# Designing an antibody against a RelE/ParE family toxin

The target is a bacterial type II toxin-antitoxin system RelE/ParE family toxin: MYEIKIKPSALKEFKKLSDDIKGQIRSKVEQLREEPRHSGVSKLTGRNDVYRMRAGIYGVLFQVDDDEHIVRILSVRKRNKAYK

The starting antibody Fv, numbered sequentially along each chain, is: VH: EVQLQESGPSLVKPSQTLSLTCSVTGDDEDDDRWSWIRKFPGNKLEYMGYIDIFGFTTYHPSLKSRISITRDTSKNQYYLQLNSVTTEDTATYYCASYGNYVWGAGTTVTVSS VL: DIVLTQSPATLSVTPGDSVSLSCRASQSVKKTLHWYQQKSHESPRLLIKYRSKLPSGIPSRFSGSGSGTDFTLSINSVETEDFGMYFCQQRKITPITFGGGTKLEIK

Here is the predicted structure of the unmutated complex.
Amino acid sequence: MYEIKIKPSALKEFKKLSDDIKGQIRSKVEQLREEPRHSGVSKLTGRNDVYRMRAGIYGVLFQVDDDEHIVRILSVRKRNKAYK
Amino acid sequence: EVQLQESGPSLVKPSQTLSLTCSVTGDDEDDDRWSWIRKFPGNKLEYMGYIDIFGFTTYHPSLKSRISITRDTSKNQYYLQLNSVTTEDTATYYCASYGNYVWGAGTTVTVSS
Amino acid sequence: DIVLTQSPATLSVTPGDSVSLSCRASQSVKKTLHWYQQKSHESPRLLIKYRSKLPSGIPSRFSGSGSGTDFTLSINSVETEDFGMYFCQQRKITPITFGGGTKLEIK
Repeated sequence: MYEIKIKPSALKEFKKLSDDIKGQIRSKVEQLREEPRHSGVSKLTGRNDVYRMRAGIYGVLFQVDDDEHIVRILSVRKRNKAYK
Repeated sequence: EVQLQESGPSLVKPSQTLSLTCSVTGDDEDDDRWSWIRKFPGNKLEYMGYIDIFGFTTYHPSLKSRISITRDTSKNQYYLQLNSVTTEDTATYYCASYGNYVWGAGTTVTVSS
Repeated sequence: DIVLTQSPATLSVTPGDSVSLSCRASQSVKKTLHWYQQKSHESPRLLIKYRSKLPSGIPSRFSGSGSGTDFTLSINSVETEDFGMYFCQQRKITPITFGGGTKLEIK
């Protein structure tokens, strides 16, 4: 089971969100405690143990530290719509 | 390193509300859960509950009807309120960082008429 | 609620002895079992997290083992600074609970 940490910059981004969006993000983040690499996450190329997941229209970027059993939330930002 | 310090009254009368403040300093990353724990006379520990960075709380079932944990992130403080206290609530109260496993120094609260 | 039963309640030893403290859970907590030390007039200090992980700054004479329902904290060659209370804690199942403690005292 993993502990959750959040970077100060990500906490600032999070504080600006509505309560409904905060609830959606919390639900996704709590899943990471049991399994940070579940099928709903994508690993970022070129970064060691950095992943992203979706929470509604928001993207959540996080790092997994297996040695310390920590998931670090790096950013919480609106996702740009993909071209094609 | 994270440091925590409790503050509040040392004596509360039965039926009143116990109110405590935890002040947090010295952390590079904010932990997601902040806790209150108490130690009764006789060395029994009880995990009272915690609040997370999302504002959600989890409370010990025996306390759920009378406990409230809140947080003011602008002051880096969080609070305990325990309503309708009795002499059985006499204990040393600690605030704690869930993910860092760090406890404050503790504050002893006596409930007595 | 998960009941954690610590034994013995009191353990009297001479500095230099090696000791083991037991924590038994009423149902499996897998690896989510932590150990704290509390000396007189101090707050608890984490000794072992997740059954066997030794945090930075904790002397290597401390170690943890076990799994599921049976857990052991071992102290190899007790030093005078080690006397005090030892508590186990589980975080697998809400509510989070503690053991009743083991007092380590000088013989």

Every structure and binding outcome here comes from computation, and nothing has been measured.

## 1. What do heavy-chain D31F and D52L do to the starting design?

D31, in CDR-H1, grazes target I4 and K5. D52, in CDR-H2, forms a salt bridge with target R26 but lies near target E30. The pair is computed to be highly unfavorable and yields no reliable pose. Leucine cannot keep that salt bridge, though either replacement could be responsible.

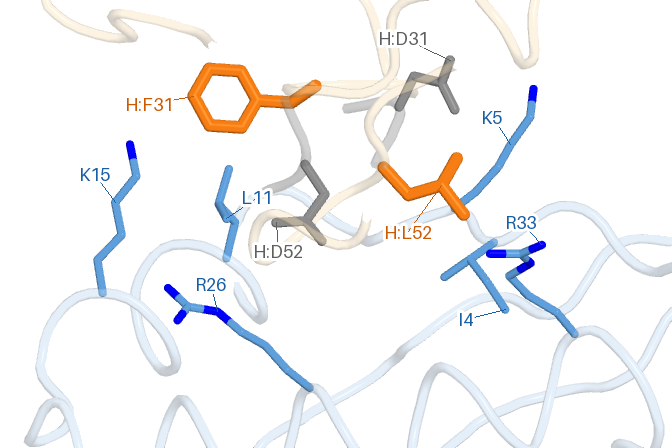
Heavy-chain D31F and D52L near target I4, K5 and R26, with old side chains gray, new ones orange and target residues blue. Here and below, any dashes link polar atoms that lie close in one sampled model; some don't hold up in repeat predictions, and the text doesn't count them.

## 2. How do heavy-chain I53V and F54W compare?

I53 rests on target I6, and F54 on target F14, R26 and V29. Predicted affinity is about unchanged, so the starting design remains the current lead. V53 also reaches target L11 and W54 adds target I6, suggesting that this largely hydrophobic patch tolerates some reshaping.

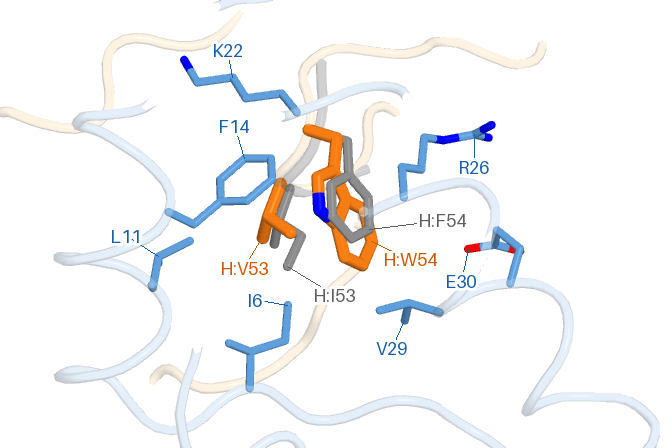
Heavy-chain I53V and F54W among target I6, L11, F14 and V29.

## 3. What about heavy-chain I53M and F54Y?

The same residues, lying against target I6, F14, R26 and V29, now become a flexible chain and a phenol. The calculation strongly disfavors them and finds no dependable placement. Burying a hydroxyl may be costly, or methionine may fit badly.

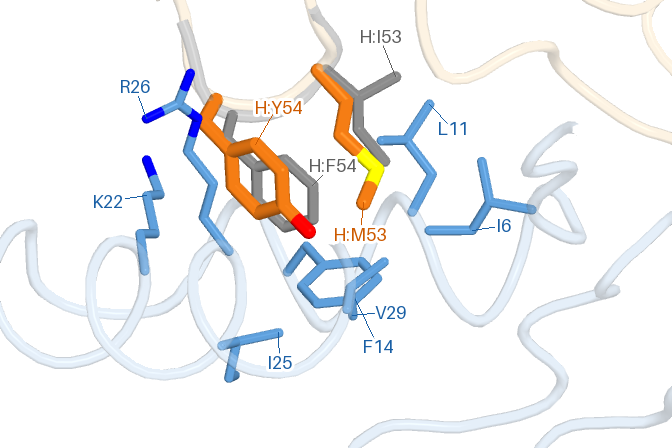
Heavy-chain I53M and F54Y near target I6, F14, R26 and V29.

## 4. What follows from heavy-chain D31Y with F56A?

D31 only brushes target I4 and K5, while F56 leans on target R26. This candidate is a better predicted binder and becomes the current lead.

The pose shifts. Y31 packs against target I6, P8 and L11 and takes over the backbone hydrogen bond to I6 from heavy-chain D30. Heavy-chain D28 gains salt bridges to target K5 and R72, while A56 makes no lasting contact. A ring plausibly suits that nonpolar surface better than a carboxylate, though the smaller residue at 56 may also help.

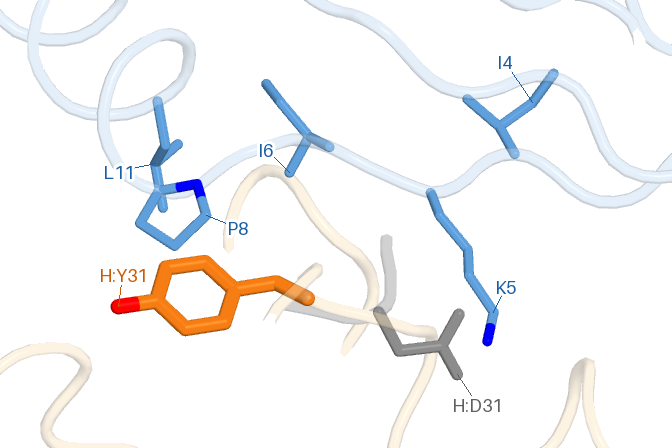
Heavy-chain D31Y beside target I6, P8 and L11.

## 5. What happens with heavy-chain F54M and Y98N?

F54 covers target F14, R26 and V29, and Y98, in CDR-H3, lies against target E3. The pair is expected to reduce affinity sharply, and no convincing complex emerges. Both sites lose an aromatic ring, but which loss matters is unresolved.

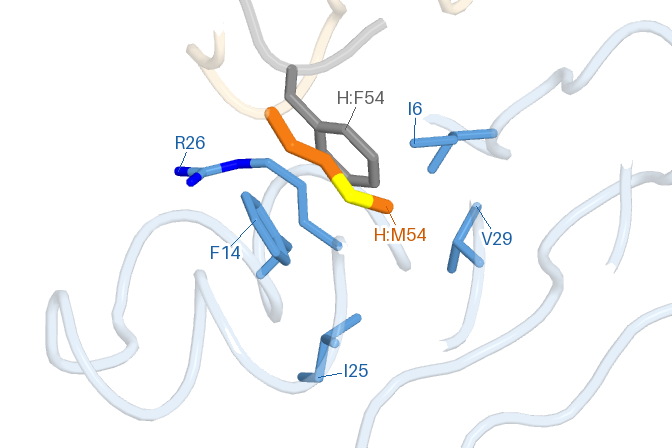
Heavy-chain F54M near target F14, R26 and V29.

## 6. How do heavy-chain I53P and Y98F fare?

I53 now touches target I4 and I6, and Y98 still meets target E3. The calculation favors this pair, making it the current lead. Both positions keep their partners, and heavy-chain F54 gains contact with target I6. Proline may steady the loop while preserving nonpolar packing, and the hydroxyl at 98 appears dispensable.

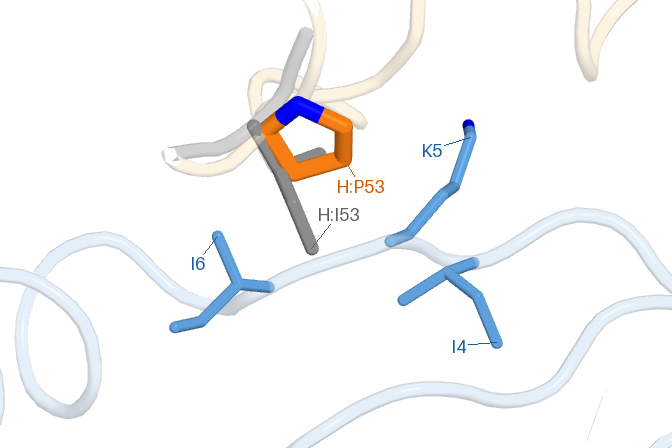
Heavy-chain I53P beside target I4 and I6.

## 7. What do heavy-chain D28E and light-chain K53S change?

D28 pairs with target K5 and R72, while K53, in CDR-L2, hydrogen-bonds to the backbone of target D67. Computed affinity hardly moves, and neither replacement is kept. E28 retains only the K5 bridge and S53 loses steady contact, but light-chain R91 gains a bridge to target E3, perhaps compensating.

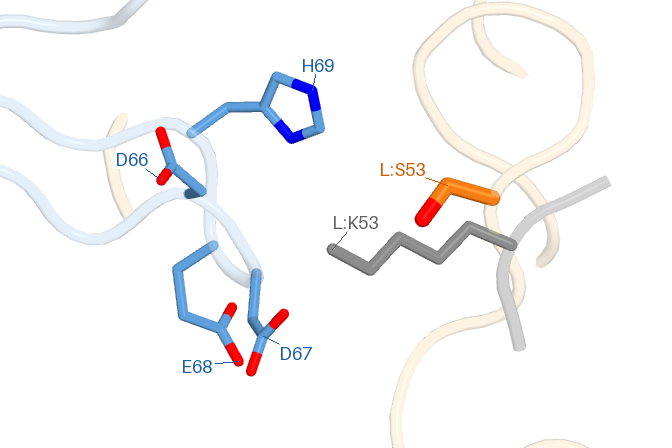
Light-chain K53S near target D66, D67, E68 and H69.

## 8. What comes of heavy-chain E29V, R33W, A56E and G99Y together?

Heavy-chain R33 bridges to target E3 while sitting near the target's own R33. The others make glancing contacts: E29 with target P8, A56 with target R26, and G99 with target E3 and I70. This is a far poorer predicted binder, with no trustworthy pose. The added rings may crowd the interface, but the replacements cannot be judged separately.

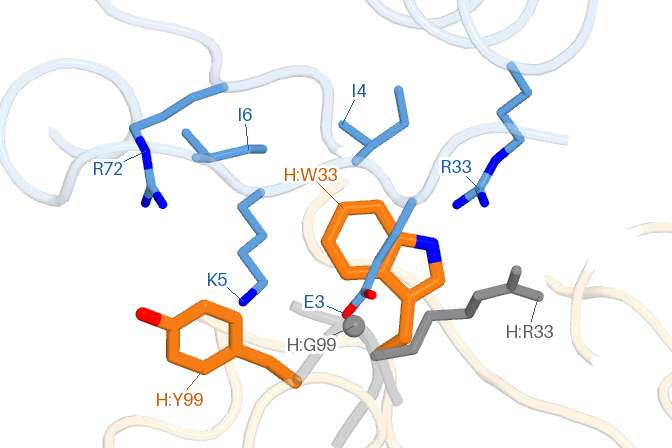
Heavy-chain R33W and G99Y near target E3, I4 and R33.

## 9. What is the effect of heavy-chain D30S and D32M?

D30 lies along target K5, I6 and K7 and bridges to target R72. D32 touches target K5, close to the like-charged target E3. The change is computed to be strongly unfavorable.

Both new residues still touch K5, but S30 offers R72 only a hydrogen bond. Elsewhere, light-chain K49 loses its bridge to target E68. Removing both acids beside these basic target residues is a plausible cause.

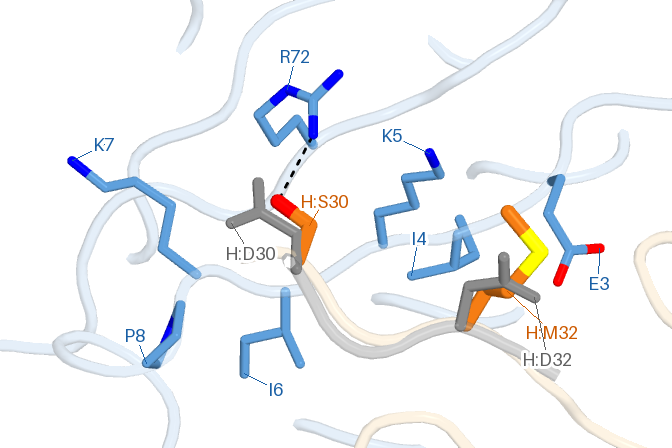
Heavy-chain D30S and D32M near target E3, K5 and R72.

## 10. Where do heavy-chain F54L and light-chain R91V take the design?

F54 contacts target I6, F14, R26 and V29, whereas R91, in CDR-L3, has no persistent partner. Together the replacements are expected to enhance affinity, and this becomes the current lead.

L54 still packs on F14, R26 and V29 and adds a backbone hydrogen bond to R26, so a ring appears unnecessary here. V91 just reaches target M1. Either leucine's fit or the removal of an unpaired charge could explain the gain.

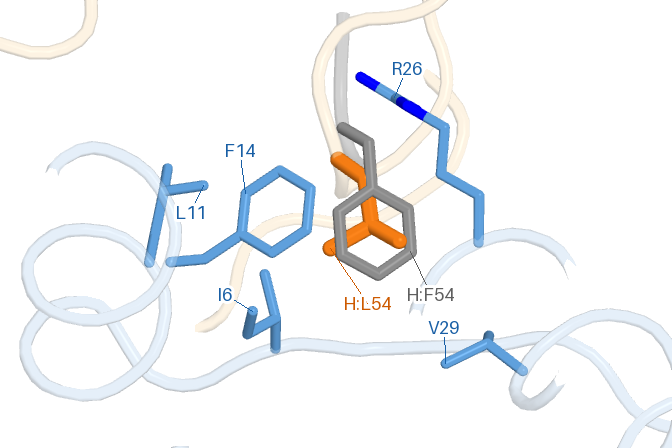
Heavy-chain F54L among target F14, R26 and V29.

## 11. What results from heavy-chain D30E with R33D?

D30 bridges to target R72, and heavy-chain R33 pairs with target E3 while facing target R33. The calculation disfavors this candidate by a wide margin.

Yet E30 keeps the R72 bridge, and D33 bridges to target R33 and hydrogen-bonds to the backbone of target I4. The cost may lie nearby: heavy-chain D32 now sits close to target E3, heavy-chain D52 loses target R26, and heavy-chain D28 and N100 lose their bonds to target K5. The binder may be too densely acidic here.

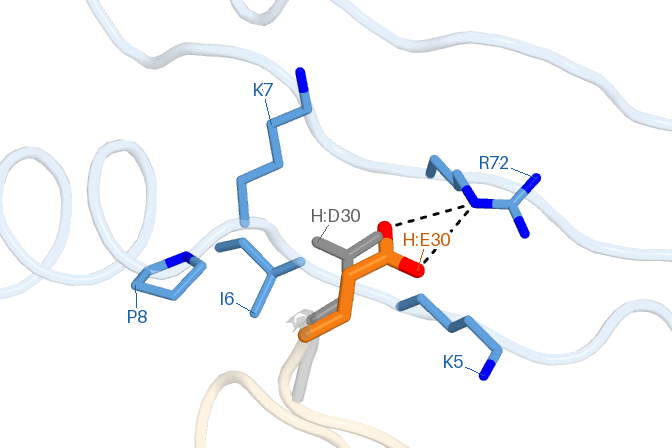
Heavy-chain D30E near target K5, K7 and R72.

## 12. How does the interface respond to heavy-chain G55P and light-chain K31T?

G55 skims target R26, and K31 skims target H69. A large reduction in affinity is expected, and the model settles on no clear pose. Such light contacts explain little, though proline may forbid a backbone turn that glycine allows.

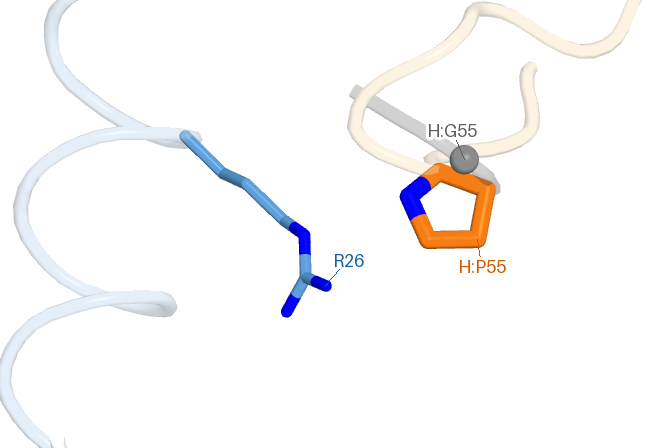
Heavy-chain G55P beside target R26.

## 13. What about heavy-chain Y101K with light-chain K31S?

Y101 has only a faint contact with target E3, as K31 does with target H69. The result is a much poorer predicted binder. K101 gains a bridge to target E68, but S31 has no steady partner, and hydrogen bonds from heavy-chain N100 to target K5 and light-chain K53 to target D66 disappear. Both candidates replacing light-chain K31 fare badly, although neither isolates it.

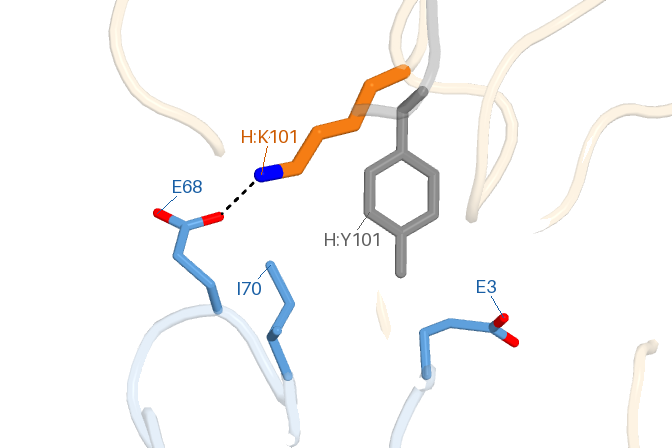
Heavy-chain Y101K near target E3, E68 and I70.

## 14. What do heavy-chain Y31G and D52Y bring?

Y31 packs against target I6, P8 and L11, and D52 bridges to target R26 near target E30. The pair is computed to be very unfavorable, leaving the binding mode uncertain. Glycine gives up the ring's packing, and tyrosine may be too bulky at 52.

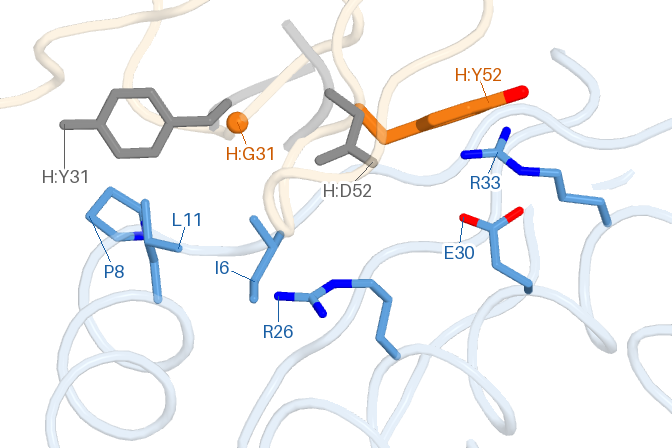
Heavy-chain Y31G and D52Y near target P8, L11, R26 and E30.

## 15. How do heavy-chain D30E, D32H, R33D and D52S behave together?

D30 pairs with target R72, D32 touches target K5, and heavy-chain R33 pairs with target E3 near target R33. D52 bridges to target R26 beside target E30. This combination is favored by the calculation and becomes the current lead.

Heavy-chain E30 and D33 make the same contacts as in candidate 11. H32 stays on target K5, S52 grazes target E30 and R33, and heavy-chain Y50 and A56 gain packing on target R33 and on target R26 and E30, respectively.

Only D32H and D52S separate this candidate from candidate 11, so one or both account for the reversal. Shedding acids near target E3 and E30 probably lets the new D33 sit with less repulsion.

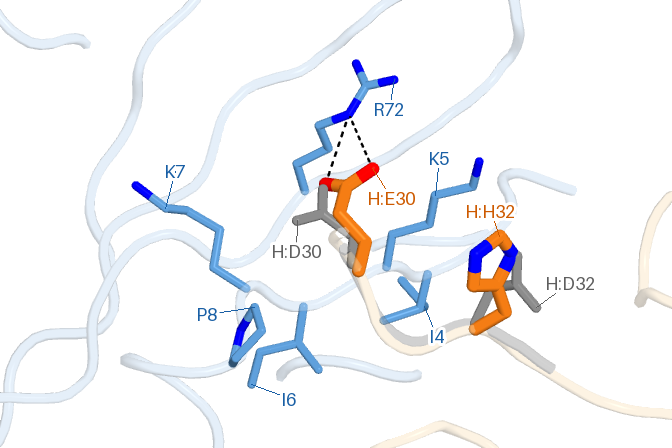
Heavy-chain D30E and D32H near target K5, I6 and R72.

## 16. What happens with heavy-chain P53G and light-chain I93P?

P53 rests on target I4 and I6, while I93 lightly touches target E34. The pair is expected to reduce affinity. G53 only skims target I6 and L11, P93 makes no stable contact, and light-chain V91 loses a backbone hydrogen bond to target M1. Thinner packing at 53 or a distorted CDR-L3 could be responsible.

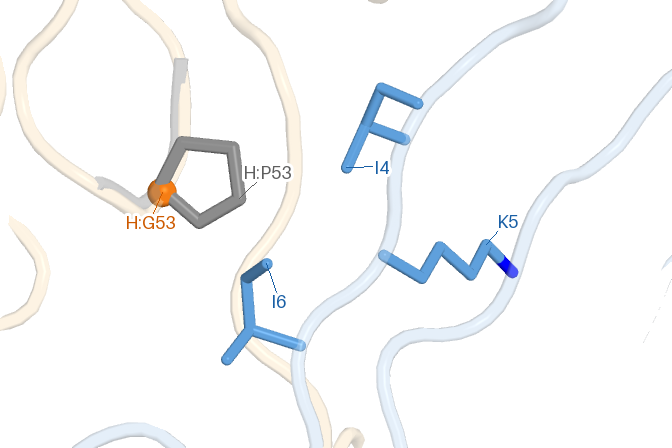
Heavy-chain P53G beside target I4 and I6.

## 17. What do heavy-chain Y101R and light-chain T94L contribute?

Y101 grazes target E3 and K5, and T94 packs on target M1. The calculation is essentially indifferent, so the current lead stands. R101 bridges to target E3 and E68, while L94 keeps M1 and light-chain I96 loses it. Exposed salt bridges often add little, since water competes for the charges.

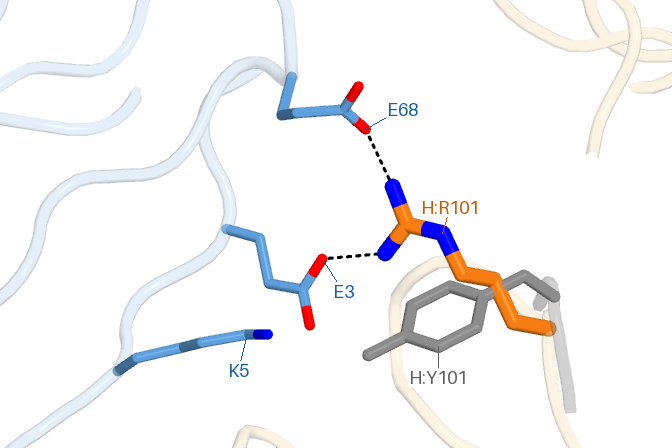
Heavy-chain Y101R near target E3, K5 and E68.

## 18. And heavy-chain Y101R with G55E?

G55 lies at the edge of target R26, and Y101 at the edge of target E3 and K5. Predicted affinity again stays level, and the pair is not adopted. E55 forms no bridge to R26, and R101's attraction to E3 may be offset by its closeness to K5.

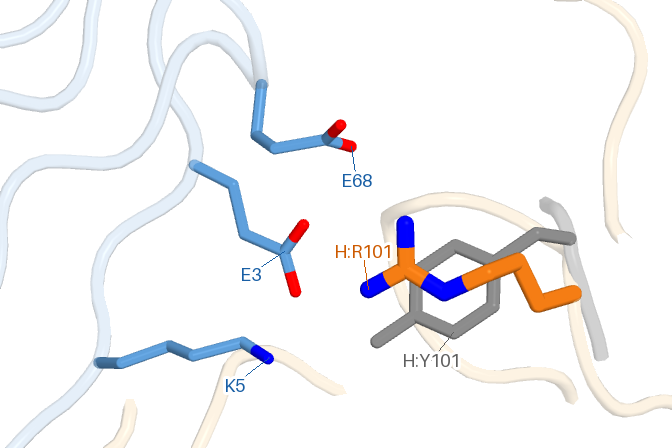
Heavy-chain Y101R between target E3 and K5, with E68 also drawn.

## What does this target want?

Candidate 15 is the best overall, a far better predicted binder than the start, with a confidently modelled interface. It carries heavy-chain D30E, D31Y, D32H, R33D, D52S, I53P, F54L, F56A and Y98F, plus light-chain R91V.

Its sequence is: VH: EVQLQESGPSLVKPSQTLSLTCSVTGDDEEYHDWSWIRKFPGNKLEYMGYISPLGATTYHPSLKSRISITRDTSKNQYYLQLNSVTTEDTATYYCASFGNYVWGAGTTVTVSS VL: DIVLTQSPATLSVTPGDSVSLSCRASQSVKKTLHWYQQKSHESPRLLIKYRSKLPSGIPSRFSGSGSGTDFTLSINSVETEDFGMYFCQQVKITPITFGGGTKLEIK

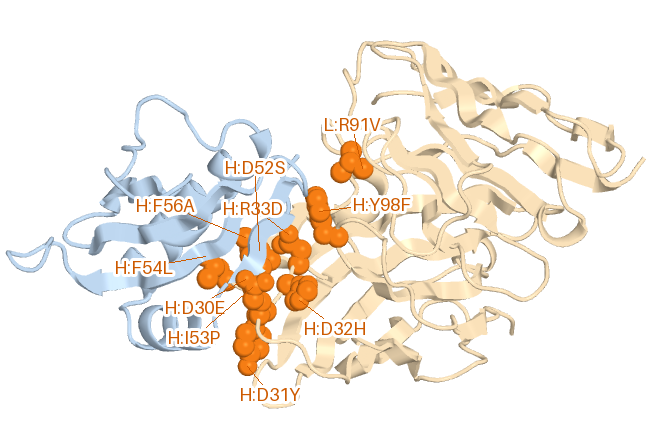
The final complex, with the target pale blue, the binder pale orange and side chains that differ from the start as orange spheres.

The predictions favor a CDR-H1 that pairs with the backbone of target I4 and I6. It carries an aromatic residue at heavy-chain 31 over target P8 and L11, and acids at 30 and 33 facing target R72 and R33. The acid at 33 is favored only alongside histidine at 32 and serine at 52.

In CDR-H2, they favor compact nonpolar residues: proline at 53 on target I4 and I6, leucine at 54 on target F14 and V29, and alanine at 56 against target R26 and E30. Heavy-chain F98 and light-chain V91, T94 and I96 gather around target M1, while light-chain K49 supplies a positive charge for target E68.

Because replacements came in groups, the cautions are tentative. The predictions discourage crowding acids near target E3 and E30, stripping heavy-chain 31 or 53 to glycine, putting large hydrophobic residues at heavy-chain 52 or proline at 55, and replacing light-chain K31. Extra salt bridges from heavy-chain 101 bring no predicted gain in the combinations tried.